# Antibody variants against an E. coli RelE-like toxin

The target is a putative RelE-like toxin protein from Escherichia coli, and the binder is an antibody Fv. All structures and binding outcomes here are computed predictions, not measurements.

Target sequence: MRYQVKFREDALKEWQKLDKAIQQQFAKKLKKCCDNPHIPSAKLRGIKDCYKIKLRASGFRLVYQVIDEQLIIAVVAVGKRERSDVYNLASERMR

Starting design: VH: QVQLQESGPGLVKPSQTLSLTCSFSGFSLTSGRYDVGWIRQPSGKGLEWLAYIDYNDNTNYNPSLKSRLTISKDTSKNQVSLKITSVTAADTAVYFCARSWTLAVDYWGQGTLVTVSS VL: DIQMTQSTSSLSASVGDRVTITCRASQRIAFDLAWYQQKPGKAVKLLIYYAFILMSGVPSRFSGSGSGTDYTLTISSLQQEDFATYFCQQLSGSTGTFGQGTKLEIK

The two are predicted to dock like this:
């Protein structure tokens, strides 16, 4: 794999609250991102080098940052869809 | 800050019951999906899960040892206890309290040595 | 129950070496695997979970890979503080069995 996946501490706490099945679904998608994390259709506007992963059936979202200089995919936020969505949380964490 | 501290007898005679207590702080079983339980390591050997209480209060035991193990908790004291009955020299090990999430152990106590000897 | 085998019990290496430690599961485990570092006098440290995800505070010279039954931990450039015993653990079963460990020693 060209890129390593890491978690921010706050994102890890959110990850630790997920059911194992949801963690496994995200892990499969993150592993595919390790070969090429720059997916134009998933790129978030307004947050530098951040991308989204959606689990359509369960409504969970994940935001990762690509750090090309270190070959790192950093998970910034993960959560279920709600009024204050995971994308706003990721934007605050990335300031 | 997450901390786990083991407390145990040090020395236990064969055929007796070994009792261990873990006192933990810096988290609750309900603040996340955390399990708390026990792992042991005989001298110079590998690690072995013994038992844990999951975040839903279900008990889980190593199947090969379950007839001798009892795990319990005291939520008011943030303690998890393990009893091992009918001990032999094979139960001599360092015993670790462990916090886990989906079996991955992210915090370990320093361990307490228990020796089973006449 | 799922058995984990670390076929190398001891490995000698020098500072700066690339080191690979292997772990084999008795059946497919779909990346449900963790790696740990154990040093005398220190708490055991979780390095990697789900075979490839690096824990916070773990140096990026550590990486995990593998699939199916065969998994590896790699240290790309060994440092003095990396001499330790390394364990894998399967995360698929109810009790999470460990490998026997691989002790990494100074050559």
């Amino acid at each position: 794999m060209r890129y390593q996946v890491k978690f921010r501490e706050d994102a890890l706490k959110e990850w630790q609250k997920l059911d194992k099945a949801i963690q496994q679904q995200f892990a499969k998608k993150l592993k595919k991102c390790c070969d090429n994390p720059h997916i134009p259709s998933a790129k978030l506007r307004g947050i530098k080098d951040c991308y989204k992963i959606k689990l359509r059936a369960s409504g969970f979202r994940l935001v990762y940052q690509v750090i090309d200089e270190q070959l790192i995919i950093a998970v910034v936020a993960v959560g279920k869809r709600e009024r204050s969505d995971v994308y706003n949380l990721a934007s605050e964490r990335m300031r | 800050q997450v901390q786990l501290q083991e407390s145990g007898p040090g020395l236990v005679k064969p055929s007796q019951t070994l009792s261990l207590t873990c006192s933990f702080s810096g988290f609750s079983l309900t603040s996340g999906r955390y399990d708390v339980g026990w792992i042991r390591q005989p001298s110079g050997k590998g690690l072995e899960w013994l038992a844990y209480i999951d975040y839903n209060d279900n008990t889980n035991y190593n199947p090969s040892l379950k007839s001798r193990l009892t795990i319990s908790k005291d939520t008011s004291k943030n303690q998890v206890s393990l009893k091992i009955t009918s001990v032999t020299a094979a139960d001599t090990a360092v015993y670790f309290c462990a916090r886990s999430w989906t079996l991955a152990v992210d915090y370990w106590g320093q361990g307490t040595l228990v020796t089973v000897s006449s | 129950d799922i058995q984990m085998t670390q076929s190398t019990s001891s490995l000698s290496a020098s500072v700066g070496d690339r080191v690979t430690i292997t772990c084999r599961a008795s059946q497919r485990i779909a990346f449900d695997l963790a790696w740990y570092q154990q040093k005398p006098g220190k708490a055991v440290k979780l390095l990697i979970y789900y075979a490839f995800i690096l824990m916070s505070g773990v140096p990026s010279r550590f990486s995990g890979s593998g699939s199916g039954t065969d998994y590896t931990l790699t240290i790309s450039s060994l440092q003095q503080e990396d001499f330790a015993t390394y364990f894998c653990q399967q995360l698929s079963g109810s009790t999470g069995t460990f490998g026997q460990g691989t002790k990494l020693e100074i050559k």

Binder residues are labelled heavy or light and numbered sequentially along each chain. The heavy chain meets the target from Trp15 to Gln23, across helical turns and a short loop. Light CDR-L2 lays aromatic and aliphatic side chains over the target's helices and its strand around Val5, while CDR-L1 reaches target Lys20, Gln24 and Lys31.

## Mutant 1

Light Phe31→Ile, Leu54→Phe and Ser92→Leu together rank slightly better than the start and are carried forward. Light Phe54 keeps the backbone hydrogen bond to target Val5 and extends its packing from Lys6 to Gln4. Light Ile31 loses close contact with target Lys31, and light 92 still only grazes Lys20. The added ring may help, but its effect is not isolated.

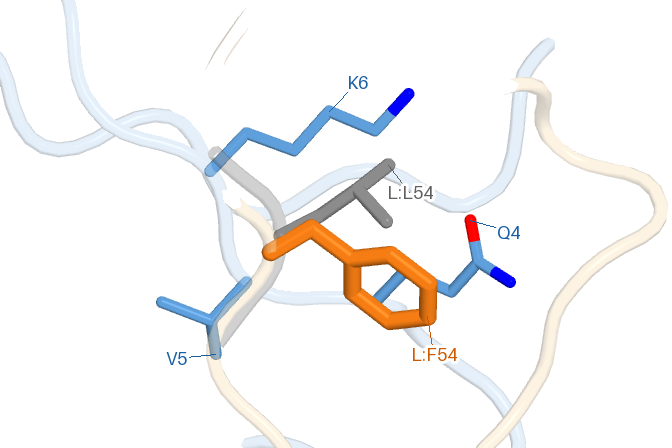
Light Leu54→Phe by target Gln4, Val5 and Lys6, with the old side chain gray, the new one orange and target residues blue. The close-ups each come from a single predicted structure, whose polar contacts are dashed; a bond that most other predictions lack is treated as absent in the text.

## Mutant 2

With heavy Gly32→Asn, heavy Arg99→Thr and light Tyr50→Asn, the design ranks far worse than mutant 1 and cannot be placed reliably. The original heavy residues only skim the target, whereas light Tyr50 lies against Trp15, Gln23 and Gln24 and hydrogen-bonds to Gln23. Losing that ring is a plausible, unproven cause.

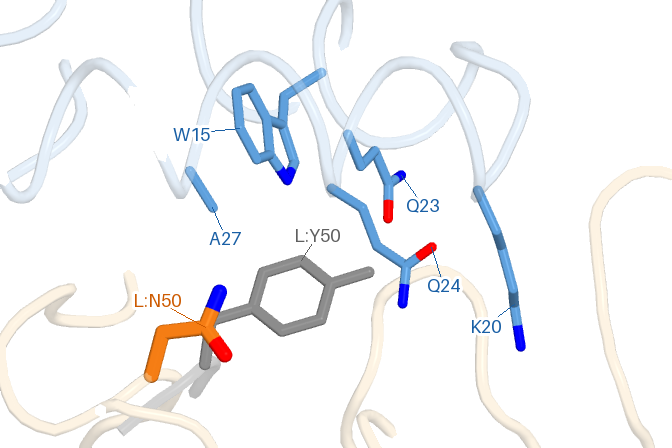
Light Tyr50→Asn with target Trp15, Gln23, Gln24 and Ala27.

## Mutant 3

Heavy Arg33→Val is predicted to bind far more weakly than the best design so far. This CDR-H1 arginine rests on target Lys17 and forms a salt bridge with Asp19. Valine touches target Gln16 and Lys17 but is short and neutral, so the missing charge pair probably matters.

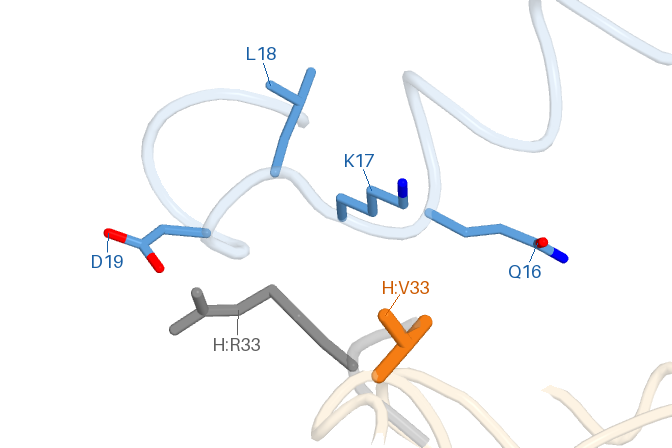
Heavy Arg33→Val beside target Gln16 to Asp19.

## Mutant 4

Combining heavy Thr102→Glu with light Asp32→Pro and Met55→Val ranks far worse, leaving no dependable pose. Beforehand, heavy Thr102 sits against target Lys20, light Asp32 hydrogen-bonds to Gln24, and light Met55 brushes Leu12. Proline cannot supply that side-chain bond and may distort CDR-L1, though any of the replacements could contribute.

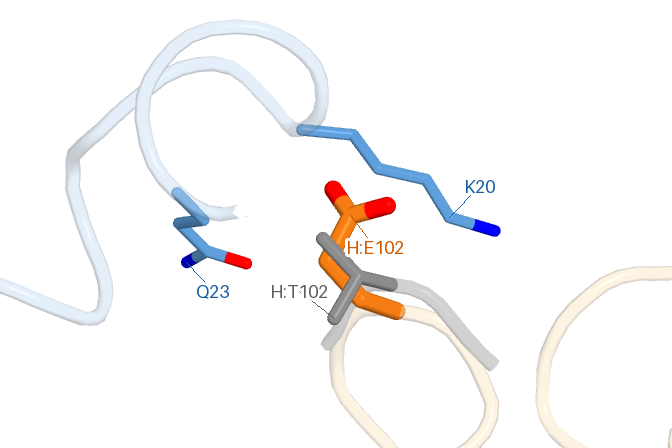
Heavy Thr102→Glu near target Lys20 and Gln23.

## Mutant 5

Heavy Arg33→Asn comes out behind mutant 1 in the prediction. Asparagine hydrogen-bonds to the backbone of target Lys17 and Leu18 but gives up the Asp19 salt bridge, and the light framework loses its bonds to target Gln4. Neutral polar contacts appear to be an incomplete substitute for the charge.

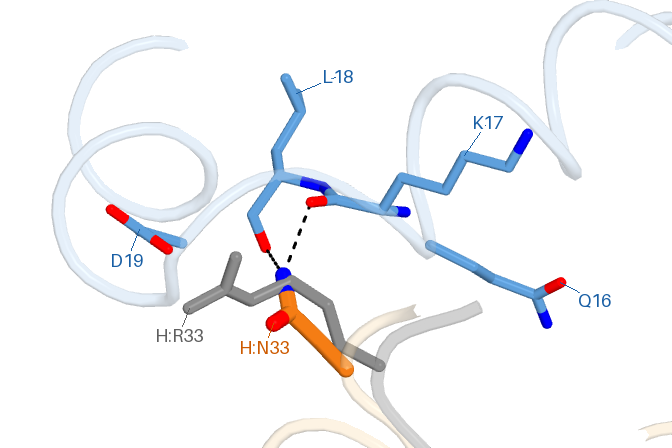
Heavy Arg33→Asn with target Lys17, Leu18 and Asp19.

## Mutant 6

Light Ile31→Leu is predicted to bind more tightly, giving a new best design so far. Isoleucine only skirts the target helix, while leucine settles against Ala27, Lys28 and Lys31. Branching farther from the backbone probably lets it fit the nonpolar surface formed by the alanine and the lysines' hydrocarbon stems.

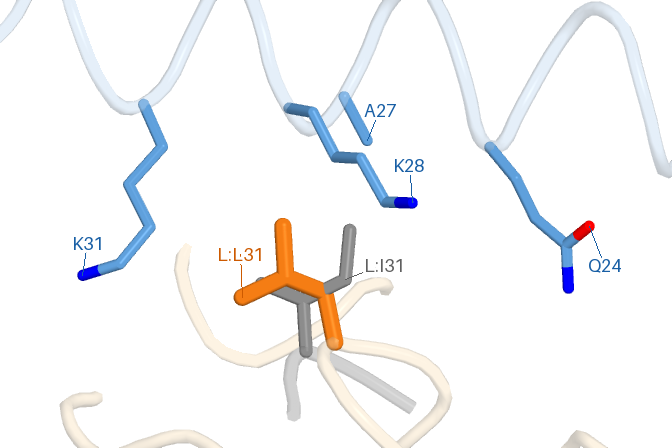
Light Ile31→Leu facing target Gln24, Ala27, Lys28 and Lys31.

## Mutant 7

Heavy Asp106→Tyr, in CDR-H3, ranks far worse than mutant 6. A hydrogen bond to target Gln16 gives way to simple packing, and heavy Tyr34 also loses its bond to that glutamine. Although heavy Trp101 gains bonds to the target backbone, Gln16 seems to need its polar partners.

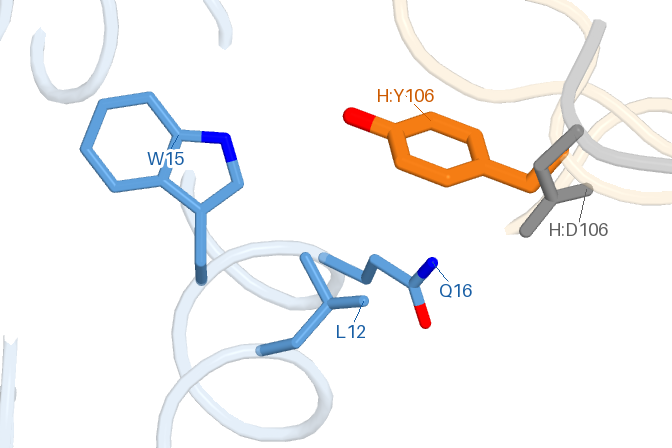
Heavy Asp106→Tyr by target Leu12, Trp15 and Gln16.

## Mutant 8

Light Leu31→Phe, which restores the starting residue, is predicted to bind worse. Both side chains cover target Ala27, Lys28 and Lys31, but light Tyr50 now loses Ala27 and heavy Thr102 loses its bond to Gln23. The bulkier ring may unsettle the surrounding fit.

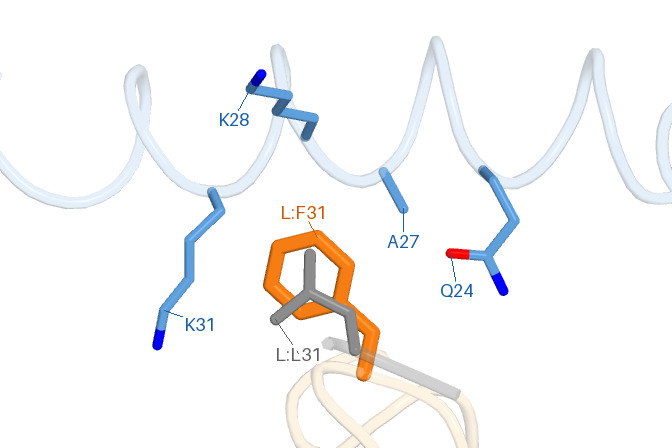
Light Leu31→Phe facing target Ala27, Lys28 and Lys31.

## Mutant 9

Pairing heavy Arg33→Asn with heavy Thr102→Gln is predicted to be very harmful. Asparagine again trades the salt bridge with target Asp19 for backbone bonds. Heavy Gln102 stays against target Lys20 but lacks threonine's hydrogen bond to Gln23. The two polar losses may compound each other.

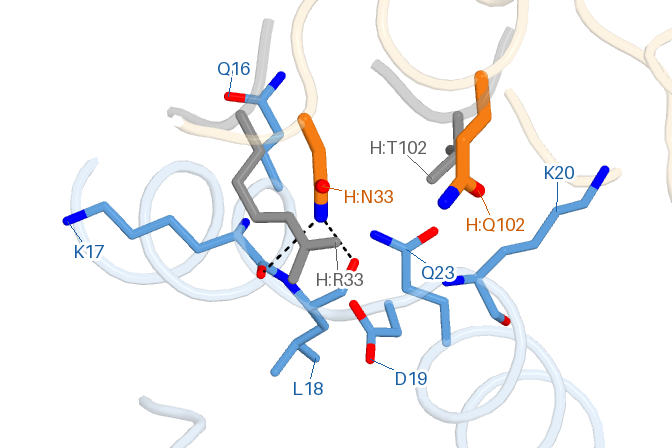
Heavy Arg33→Asn and Thr102→Gln with target Gln16 to Lys20 and Gln23.

## Mutant 10

Heavy Arg33→Ser plus heavy Trp101→Phe comes out far behind in the prediction. Serine hardly reaches the target and leaves Asp19 without its partner. In CDR-H3, tryptophan spans target Trp15 and Gln16, while the smaller phenylalanine retains only Gln16. Their separate costs remain unclear.

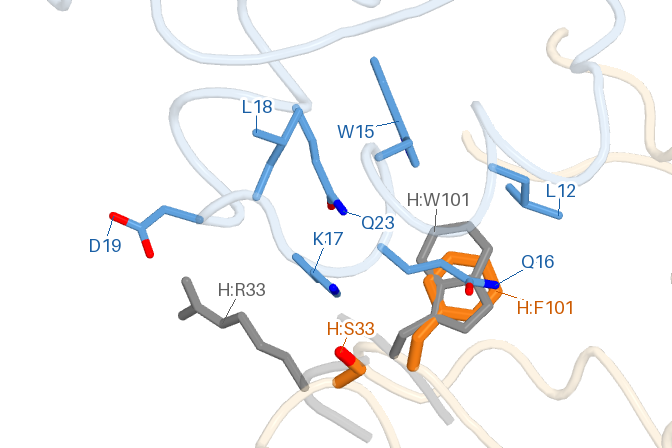
Heavy Arg33→Ser and Trp101→Phe around target Trp15 to Asp19.

## Mutant 11

The mutant carrying heavy Ser31→Thr, heavy Arg33→Ile and light Leu92→Lys ranks far worse, and its placement is uncertain. Heavy Ser31 is peripheral, but isoleucine cannot reproduce the salt bridge to target Asp19. Light Leu92 bonds through its backbone to target Lys20, so a lysine there might add charge repulsion.

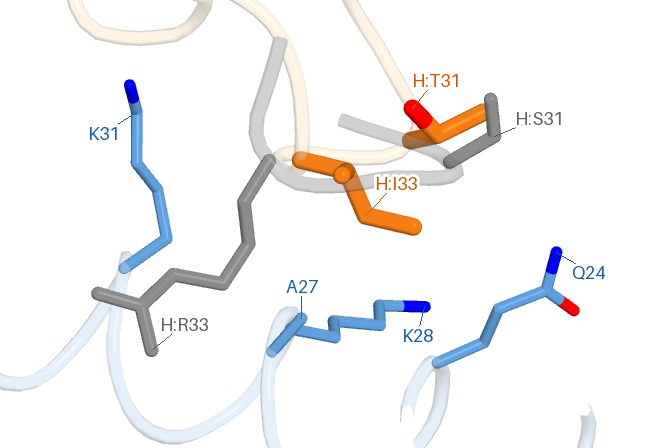
Heavy Arg33→Ile and Ser31→Thr, with the old binder overlaid on the new pose, near target Gln24, Ala27, Lys28 and Lys31.

## Mutant 12

Light Asp32→Glu is predicted to bind much more weakly. Glutamate keeps the hydrogen bond to target Gln24 and even adds a salt bridge to Lys20. However, heavy Thr102 loses contact with target Lys20, heavy Asp106 its bond to Gln16, and light Leu31 its packing against Ala27. One extra methylene may be enough to shift the wider interface.

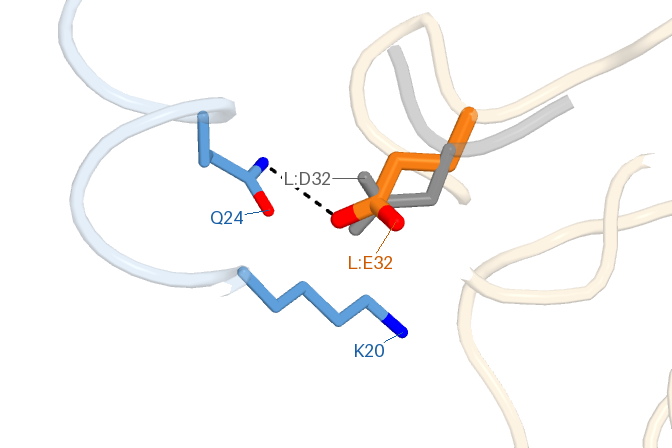
Light Asp32→Glu with target Lys20 and Gln24.

## Mutant 13

Together, heavy Trp101→Phe and light Phe54→Leu rank far worse than mutant 6. The heavy replacement gives up target Trp15, and the light one gives up Gln4 while preserving the backbone bond to Val5. Reduced coverage in both places is a likely explanation.

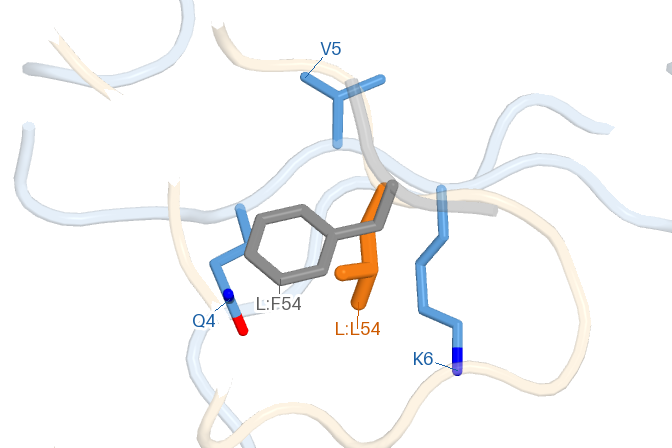
Light Phe54→Leu along target Gln4, Val5 and Lys6.

## Mutant 14

Heavy Tyr55→Asn with light Leu91→Gln comes out ahead in the prediction, and both replacements are kept. Heavy 55, in CDR-H2, has no consistent target contact in either form. Light 91, in CDR-L3, retains its backbone bond to target Lys20. Heavy Trp101 picks up target Leu12, but the contacts do not clearly explain the gain.

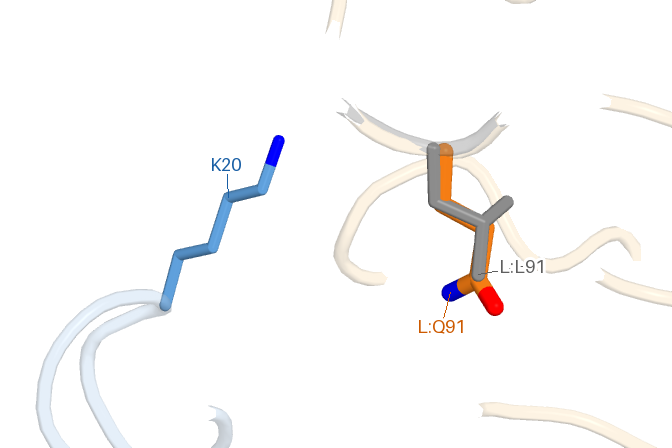
Light Leu91→Gln beside target Lys20.

## Mutant 15

Heavy Gly32→Ser, heavy Arg33→Val and light Gln91→Asn are jointly predicted to be harmful relative to mutant 14. The serine only brushes target Lys17, and light Asn91 keeps the bond to Lys20. Valine again removes the salt bridge to target Asp19, making it the likeliest cause given mutant 3.

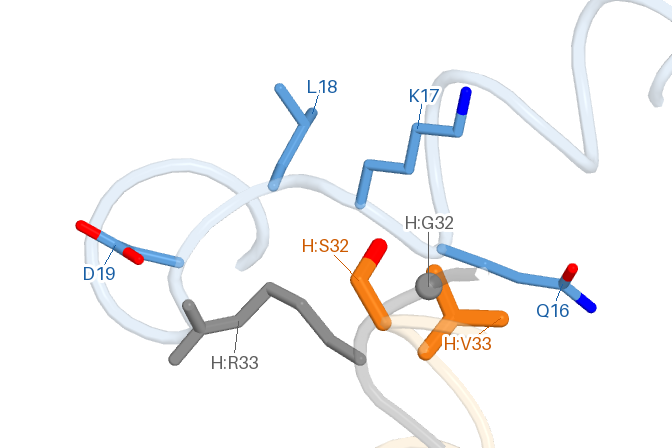
Heavy Arg33→Val and Gly32→Ser by target Gln16 to Asp19.

## Mutant 16

With heavy Thr102→Tyr and light Phe52→Lys, the design ranks far worse and has no trustworthy pose. Light Phe52 nestles among target Val5, Ala27, Leu30, Lys31 and Cys34, a largely hydrophobic patch that probably disfavors a charge. Tyrosine may also be too large for threonine's place against target Lys20 and Gln23.

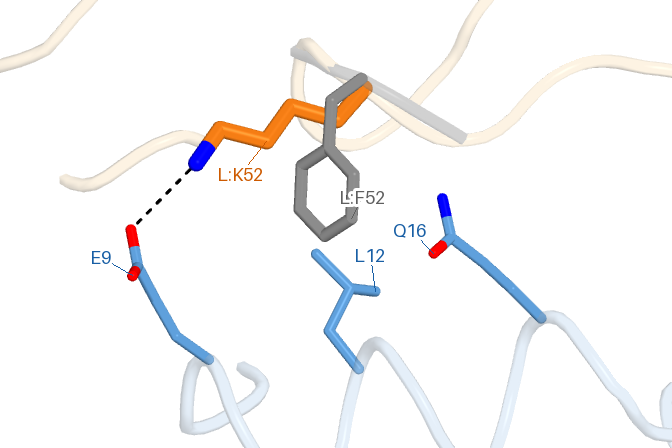
Light Phe52→Lys, with the old binder overlaid on the new pose, near target Glu9, Leu12 and Gln16.

## The final design and what this target wants

Mutant 14 is the overall best and ranks far better than the start. It carries heavy Tyr55→Asn and light Phe31→Leu, Leu54→Phe, Leu91→Gln and Ser92→Leu.

Final design: VH: QVQLQESGPGLVKPSQTLSLTCSFSGFSLTSGRYDVGWIRQPSGKGLEWLAYIDNNDNTNYNPSLKSRLTISKDTSKNQVSLKITSVTAADTAVYFCARSWTLAVDYWGQGTLVTVSS VL: DIQMTQSTSSLSASVGDRVTITCRASQRIALDLAWYQQKPGKAVKLLIYYAFIFMSGVPSRFSGSGSGTDYTLTISSLQQEDFATYFCQQQLGSTGTFGQGTKLEIK

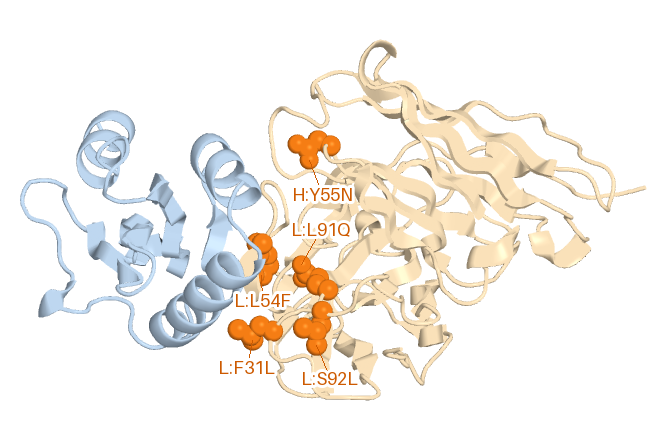
The final complex, with the target pale blue, the binder pale orange and side chains that differ from the start as orange spheres.

Single replacements give the clearest guidance. The predictions favor a long, positive arginine at heavy 33 for target Asp19, and short aspartates at heavy 106 and light 32 for target Gln16 and Gln24. At light 31, they prefer leucine to isoleucine or phenylalanine against the target helix.

Less directly, the modelled contacts and combined replacements favor aromatic coverage: heavy Trp101 and light Tyr50 on target Trp15, light Phe52 in the hydrophobic patch, and light Phe54 along the strand. A small, polar threonine suits heavy 102, while heavy Asn55 and light Gln91 are supported only as a pair.

The predictions argue against removing the charge at heavy 33, shrinking the central aromatics or enlarging the short polar residues. Even an added salt bridge can accompany weaker predicted binding when contacts elsewhere are lost.